The starting design is a 122-residue nanobody that sits against its target, thioredoxin, mainly through CDR2 and CDR3, with some help from the framework. All structures and binding effects here are predictions, not measurements, and may be mistaken.

Target: MKFEQPDDIQLDGLAERLDGLEETWGNALEKNLIEMNLDPNLKHSVIFIDNLETRVFCCEECDHWRRVEIRVYNEIADRKMCEDCDENY

Starting nanobody: QVQLVESGGGSVQPGGSLRLSCVVSGYTVSGLGFGWFRQVPGKGLEWVSGINGGSGNTYYADSVKGRFTISQDNAKNTVYLQMNSLKPEDTAMYYCAAYGDYSTPFSEDAYWGKGTQVTVSS

The two are predicted to dock like this:
């Protein structure tokens, strides 16, 4: 089997598992990829990361996994974060 | 067919800068994902940074955020790693890897360069 990227159903399922977790990006991805019987090396694939981040992201301010709809750019910190963290600026 | 050639390594003092290049032949950079990895002898590979050649999105390991910048120049079919504020722990052999839309850096059809040495010491 050649390595395969997850399809949309698998990406949606992974996003559902991640949404709401309070874990670092690397920890959460490795654990949940393994639990879904997906290749943990996906975390090093920028193609996979781009596809996942159309659904969820890990906020760098609080290490909470959130849906991308609440991701905002904070000009003071010069980076993206969740709306809740942005409100503390 | 697809070949990756790294260059730009060398020796610098702590706090110095280097720019690594990964020249791609046989395919366009805009159709590939890319990663820089590094290895200290006797240790495993460490992922450093990645760029999606199509989207332009960039990603960094925590240990290099704010110090390293990955970029691409489509006209030269080249991916770069600008390394600033270098530390002795950045000493390693640096490799670039490229992979297609359905692969990871560790897939059998991924492409790897032969590496370029970076040494940071007084």
């Amino acid at each position: 089997m050649k390595f395969e990227q997850p399809d949309d159903i698998q990406l949606d399922g992974l996003a559902e598992r991640l949404d709401g977790l309070e874990e670092t990006w690397g920890n959460a991805l490795e654990k949940n990829l393994i639990e879904m019987n997906l290749d943990p090396n996906l975390k090093h694939s920028v193609i996979f990361i781009d596809n996942l981040e159309t659904r969820v992201f890990c906020c760098e301010e609080c290490d909470h996994w959130r849906r991308v709809e609440i991701r905002v750019y904070n000009e003071i910190a010069d980076r993206k974060m969740c709306e809740d963290c942005d409100e503390n600026y | 067919q697809v070949q990756l050639v790294e260059s730009g390594g060398g020796s610098v003092q702590p706090g110095g800068s280097l720019r690594l290049s990964c020249v791609v032949s046989g395919y366009t950079v805009s159709g590939l994902g890319f990663g820089w990895f590094r290895q200290v002898p006797g240790k495993g590979l460490e992922w450093v940074s990645g760029i999606n050649g199509g989207s332009g999105n960039t990603y960094y390991a925590d240990s290099v955020k704010g110090r390293f910048t990955i970029s691409q120049d489509n006209a030269k079919n080249t991916v770069y790693l600008q390394m600033n504020s270098l530390k002795p722990e950045d000493t390693a052999m640096y490799y670039c890897a490229a992979y297609g839309d359905y692969s990871t850096p560790f897939s059998e059809d991924a492409y790897w360069g032969k590496g370029t040495q970076v040494t940071v010491s007084s």

Numbering runs sequentially along each chain, not by an antibody scheme. CDR2 gathers around target Asp50, while CDR3 covers target residues 41 to 47 and reaches toward the N-terminus. Every substitution is in the nanobody, and each variant is compared with the template, the best design so far.

The first variant changes Pro105 to Gln in CDR3, where the proline packs on target His44 and Ser45. Against the template, this is predicted to leave a far poorer binder. No reliable pose emerges, perhaps because the ring both fits the surface and stiffens the loop.

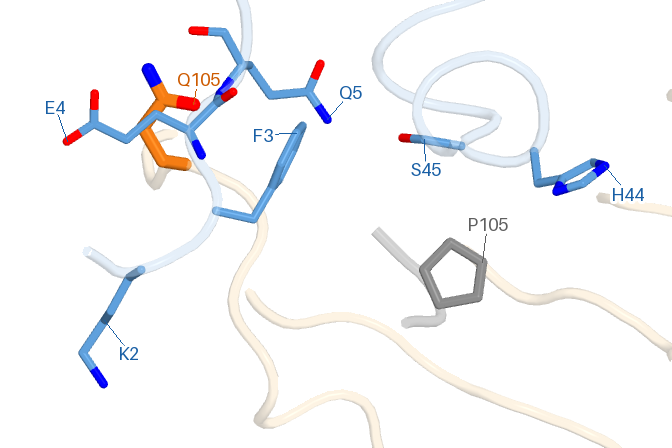
Pro105 to Gln, laid onto the earlier pose near target His44 and Ser45, with the old side chain gray, the new one orange and target residues blue. The close-ups each come from a single predicted structure, whose polar contacts are dashed; the text goes by what most predictions agree on, which may be fewer bonds.

Ser107 to Asn alters a CDR3 residue that only grazes target Phe3. Binding-wise, the variant is predicted to be severely impaired. It has no convincing placement, which so slight a contact does not explain.

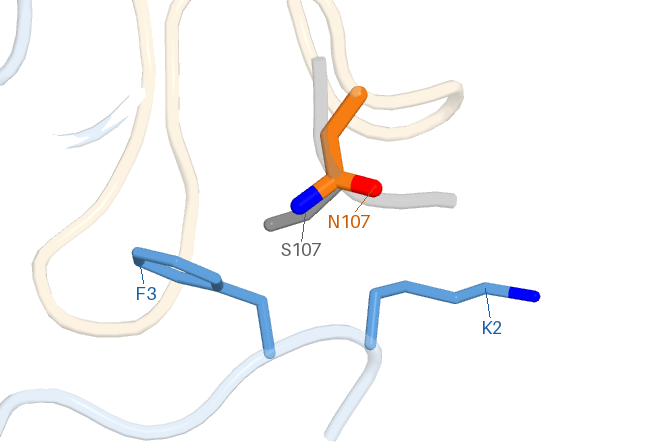
Ser107 to Asn beside target Lys2 and Phe3.

In CDR2, Tyr59 to Ile replaces a ring that packs on target Val46, Ile49 and Asp50 and hydrogen-bonds to Asp50. Taken on its own, it appears in the model to strongly disfavor binding. The pose becomes uncertain, plausibly because isoleucine has neither the reach nor the polar tip.

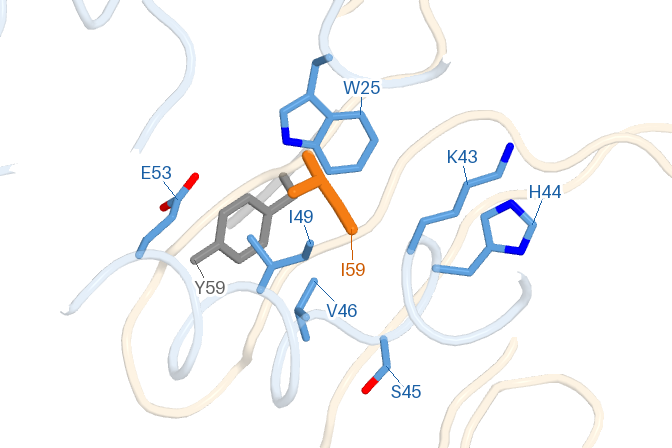
Tyr59 to Ile, with target Val46, Ile49 and Glu53 among the neighbors.

Asp101 to Ser shortens a CDR3 residue that brushes target Gln5 and Ile47. The variant should bind about as well as the template, by prediction. Serine touches them just as lightly, and nanobody Phe106 adds packing on target His44. The charge seems dispensable, but Asp101 stays.

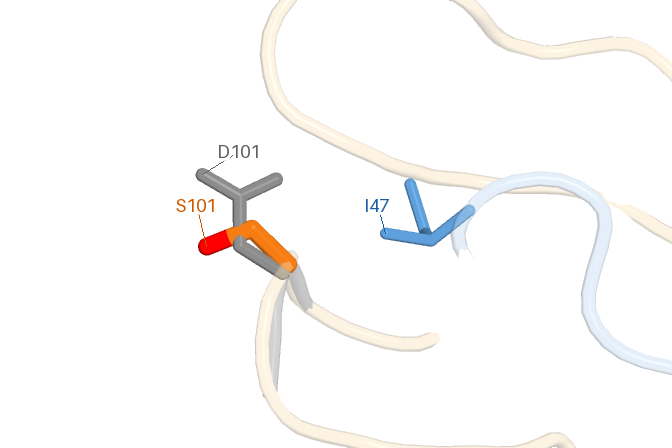
Asp101 to Ser beside target Ile47.

Gly50 to Leu puts a side chain on a CDR2 position that hardly meets target Val46. On a quick pass through the predictions, it seems to help binding. Leucine packs on target His44 and Ile49, probably filling space that glycine leaves empty, and the pose shifts. Nanobody Trp47 and Tyr59 now pack on target Trp25, and Tyr59 hydrogen-bonds to target Glu53, while nanobody Ser55 and Asn57 lose their bonds to target Asp50. The Leu50 design becomes the template.

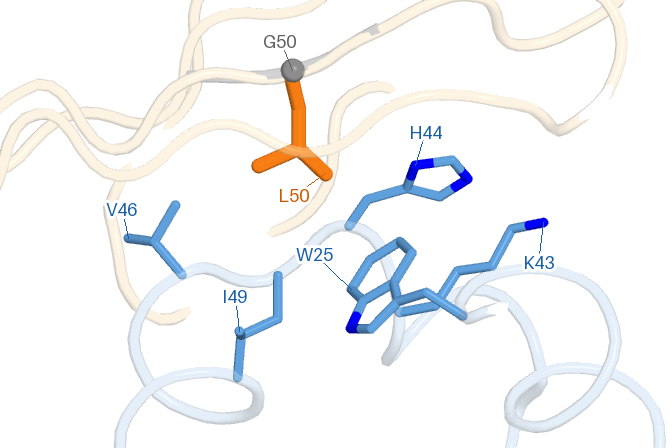
Gly50 to Leu near target Trp25, His44 and Ile49, with the old binder laid onto the new pose.

Phe106 to Val shrinks a CDR3 residue that now rests on target Asn41 and His44. Compared with the new template, it is predicted to give a much weaker binder. No dependable complex forms in the model, and valine may be too short to cover that surface or support the loop.

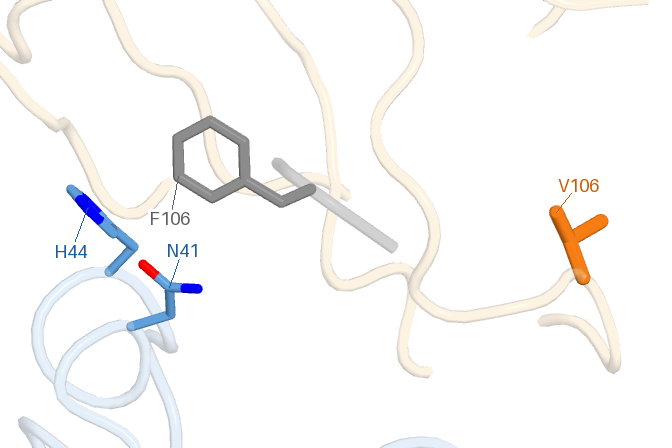
Phe106 to Val, laid onto the earlier pose by target Asn41 and His44.

Tyr99 to Arg swaps a CDR3 residue that packs on target His44 and hydrogen-bonds to its backbone. In binding terms, the variant is computed to be badly impaired. It finds no clear pose. Arginine can donate hydrogen bonds, but a flexible, charged chain is probably a poor stand-in for the ring.

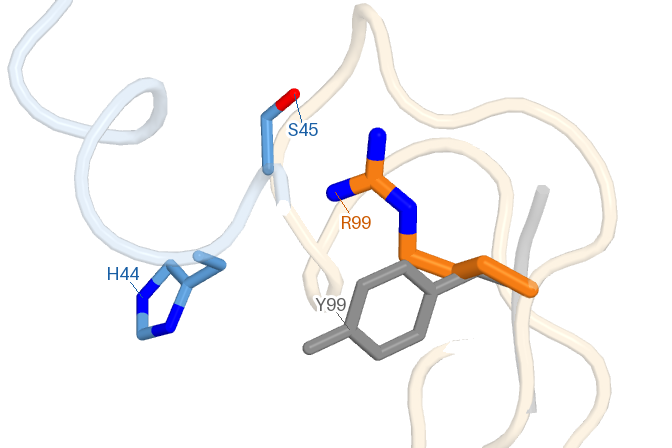
Tyr99 to Arg, laid onto the earlier pose by target His44 and Ser45.

The next variant pairs Tyr59 to Ile with Ser103 to Val. Here Tyr59 packs on target Trp25, Ile49 and Glu53 and hydrogen-bonds to Glu53, while Ser103 in CDR3 skims target His44 and Ser45. Taken together, they appear to disfavor predicted binding. Ile59 keeps Trp25 and Ile49 but loses Glu53, and Val103 packs on target Lys2. Nanobody Ser55 and Asn57 gain hydrogen bonds, but Phe37 and Tyr99 stop packing on target His44, and Asp101 loses its backbone bond to target Val46. The missing polar group at 59 is a suspect, though the substitutions cannot be separated.

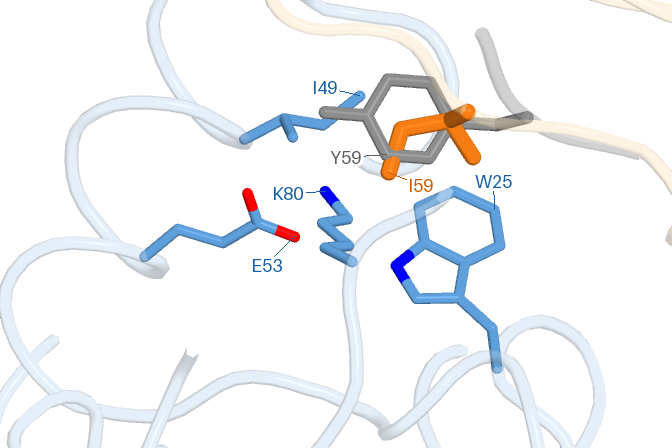
Tyr59 to Ile near target Trp25, Ile49 and Glu53.

Asp101 to Glu lengthens a residue whose backbone, since the shift, hydrogen-bonds to target Ser45, Val46 and Ile47, and which also packs on Ile47. The variant is expected to bind as well as the template, which is retained. Glutamate keeps the Ser45 and Ile47 bonds but loses the other contacts, and nanobody Tyr102 stops packing on target Gln5. A mostly main-chain interaction would explain the tolerance.

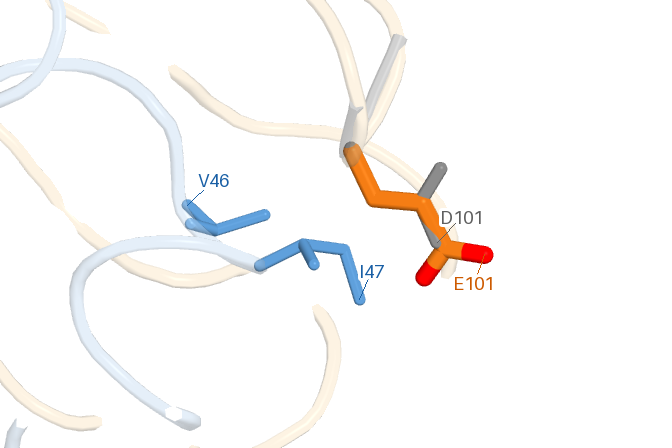
Asp101 to Glu beside target Val46 and Ile47.

Asn52 to Phe enlarges a CDR2 residue that packs on target Val46 and hydrogen-bonds to target Asp50. At first pass, it seems to hurt predicted binding greatly. The ring packs on Val46 and Ile49 but cannot bond to Asp50. Nanobody Phe37, Leu50 and Asp101 also lose contacts with target His44, Ile49 and Ser45, respectively, suggesting that the bulk disturbs the wider fit.

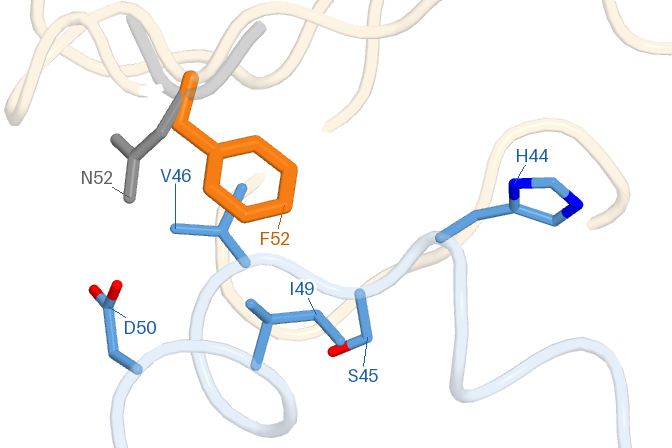
Asn52 to Phe near target Val46, Ile49 and Asp50.

Tyr59 to Arg revisits the residue lying on target Trp25 and Ile49 and bonded to Glu53. Relative to the template, it is predicted to leave binding essentially unchanged. Arginine keeps the Trp25 and Ile49 packing and forms a salt bridge with Glu53, while nanobody Asn57 regains its bond to target Asp50. A long chain with a donor tip apparently does tyrosine's job, but Tyr59 stays.

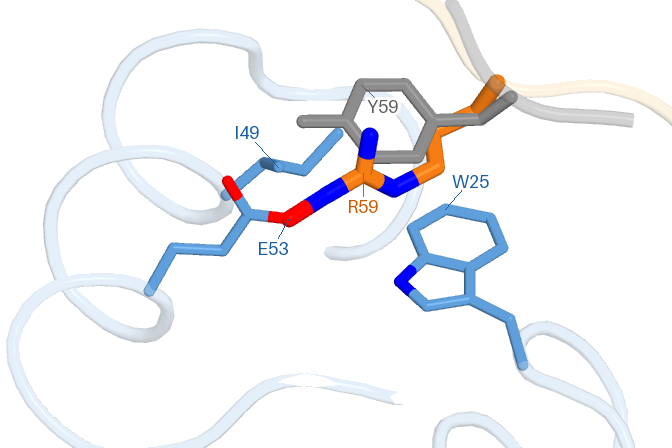
Tyr59 to Arg near target Trp25, Ile49 and Glu53.

Pro105 to Thr replaces the ring packed on target His44. For binding, the modelled variant is heavily impaired. It has no trustworthy pose, and as with glutamine, the loop may miss proline's backbone constraint.

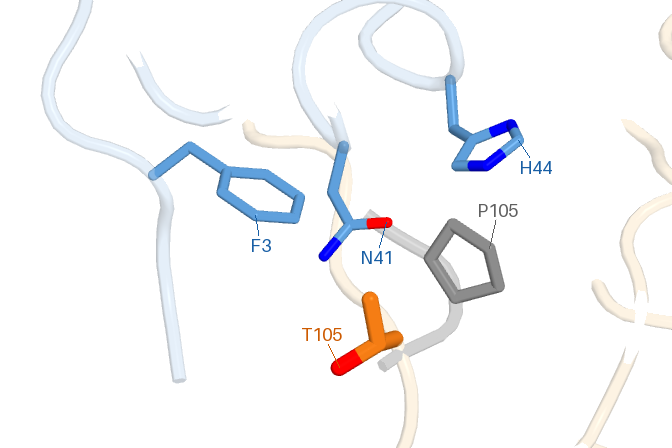
Pro105 to Thr near target Phe3, Asn41 and His44.

Asp101 to Lys reverses the charge of the residue whose backbone runs along target Ser45 to Ile47. By itself, it appears binding-neutral in the model. The backbone bonds persist, and its packing moves from Ile47 to Val46. Nanobody Leu50 trades target His44 for Trp25, and Tyr102 loses its packing on target Gln5. Again the main chain seems to matter more than charge, and the template stands.

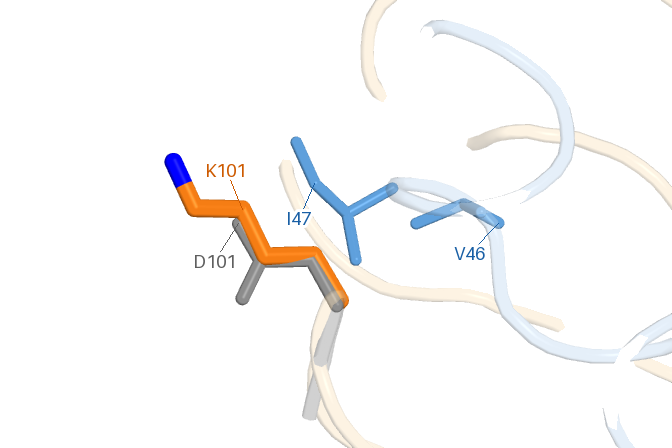
Asp101 to Lys beside target Val46 and Ile47.

Ile51 to Thr in CDR2 comes with Asp109 to Gly in CDR3. Ile51 scarcely touches target Val46, while Asp109 forms a salt bridge with target Lys2. This variant should, as computed, bind less tightly than the template. Neither new residue holds a lasting target contact, and nanobody Tyr102 stops packing on target Gln5. The lost bridge could be responsible, but so could altered packing within the nanobody at 51.

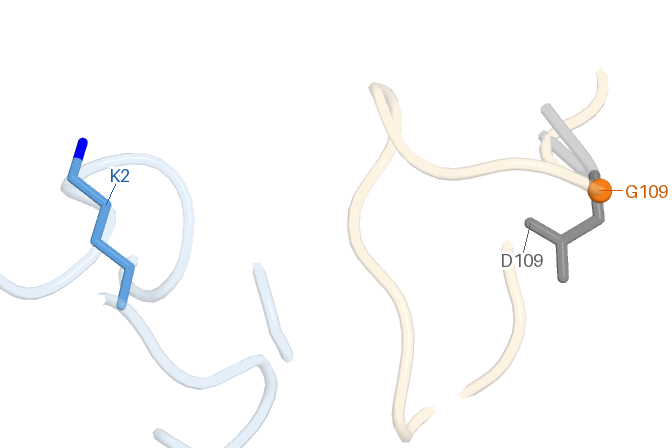
Asp109 to Gly near target Lys2.

Thr104 to His changes a CDR3 residue packed on target Phe3 and Asn41. On a quick look, it seems to help predicted binding. Histidine keeps the same partners, while nanobody Phe106 leaves Asn41. A flat ring may suit the aromatic Phe3 better, though the contacts alone do not explain the gain. His104 joins Leu50 in the template.

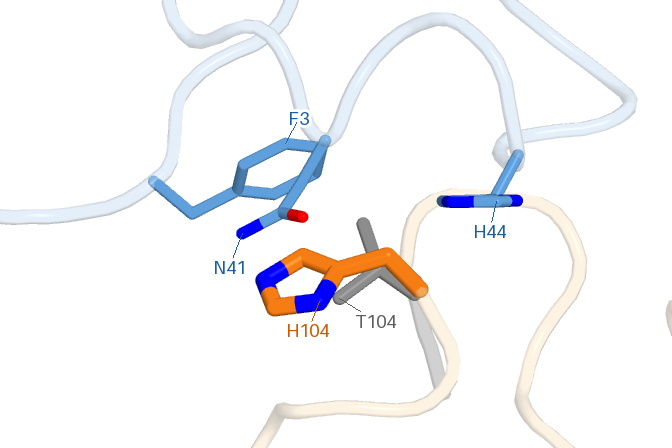
Thr104 to His near target Phe3, Asn41 and His44.

Tyr59 to His is then combined with Asp101 to Glu. Tyr59 still contacts target Trp25, Ile49 and Glu53, and Asp101 follows target Ser45 to Ile47. Against the template, the pair is predicted to make a better binder. His59 gives up Ile49 but packs on Trp25 and hydrogen-bonds to both Trp25 and Glu53, while Glu101 preserves aspartate's contacts. Nanobody Asn57 gains bonds to target Asp50 and Glu53, and Leu50 comes off target His44. Glu101 was neutral earlier, which hints at histidine's ability to both donate and accept hydrogen bonds, but His59 is never tested alone. Both substitutions are carried forward.

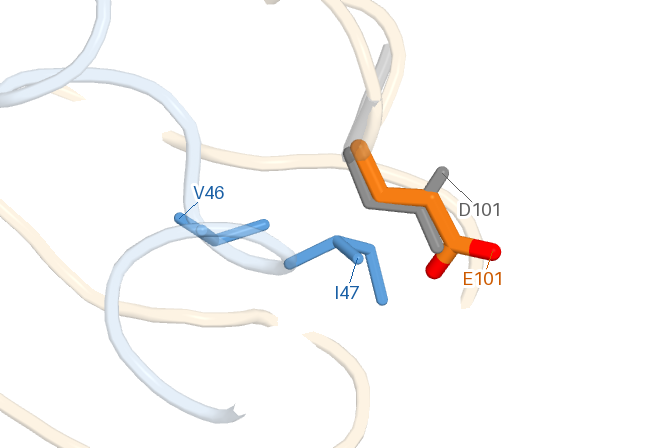
Asp101 to Glu beside target Val46 and Ile47.

Tyr99 to Ile removes the ring that still packs on target His44 and bonds to its backbone. Binding-wise, the prediction is a drastically impaired variant. No firm pose is found. Since neither arginine nor isoleucine substitutes, the site probably wants the ring and hydroxyl together.

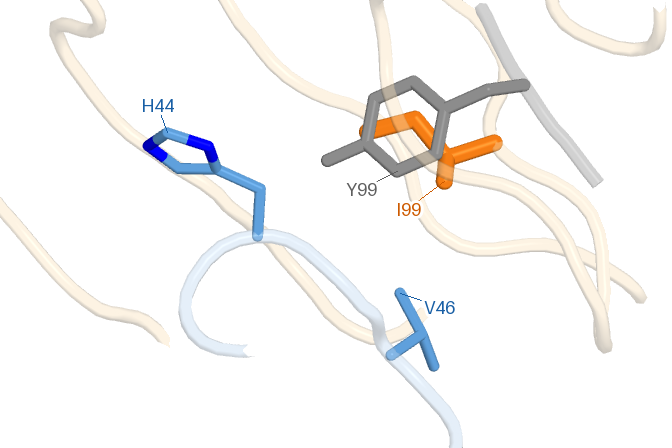
Tyr99 to Ile near target His44 and Val46.

Pro105 to Thr is tried on the updated template, where proline still lies against target His44. Considered alone, it appears to sharply disfavor computed binding. The pose is again unresolved, so the gains elsewhere do not seem to make up for the proline.

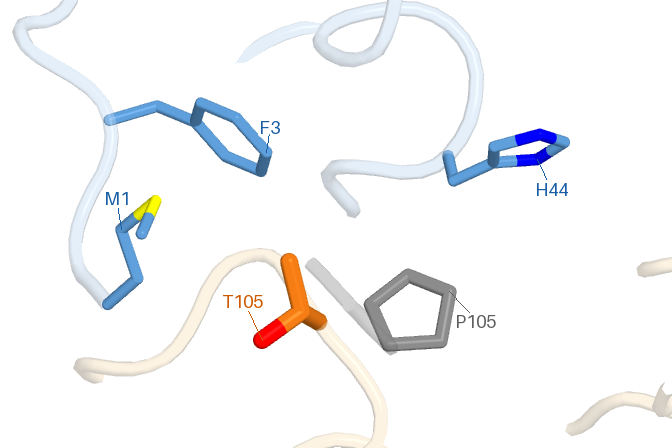
Pro105 to Thr near target Met1, Phe3 and His44.

The best design overall carries Gly50 to Leu, Tyr59 to His, Asp101 to Glu and Thr104 to His. It has a confidently modelled interface and is predicted to bind far better than the start.

Final nanobody: QVQLVESGGGSVQPGGSLRLSCVVSGYTVSGLGFGWFRQVPGKGLEWVSLINGGSGNTHYADSVKGRFTISQDNAKNTVYLQMNSLKPEDTAMYYCAAYGEYSHPFSEDAYWGKGTQVTVSS

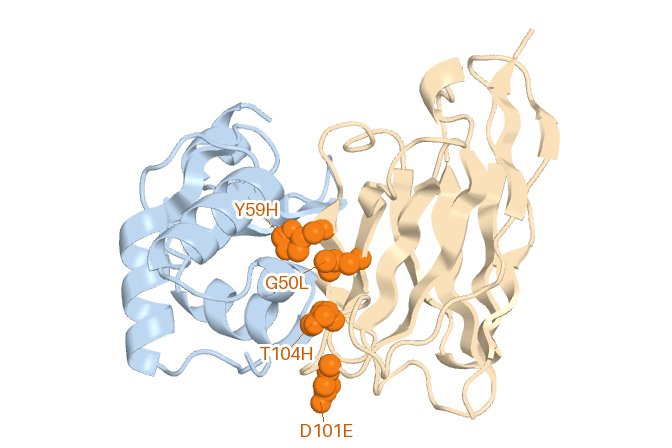
The final complex, with the target pale blue, the binder pale orange and side chains that differ from the start as orange spheres.

For this target, the predictions favor enclosing its His44 with the nanobody's Phe37, Trp47, Tyr99 and Pro105. Keep Tyr99 and Pro105, along with nearby Phe106 and Ser107, since every replacement tried there costs the design a reliable pose. Position 101 lays its backbone along target Ser45 to Ile47 and tolerates either charge, while histidine is preferred over threonine at 104, against target Phe3 and Asn41.

In CDR2, they favor a hydrophobic leucine at 50 against target Trp25 and Ile49, a small polar residue at 52 for target Asp50, and a side chain at 59 that can pack on Trp25 while bonding to target Glu53. Avoid phenylalanine's bulk at 52 and a purely aliphatic residue at 59, and be wary of changing Ile51 and Asp109 together.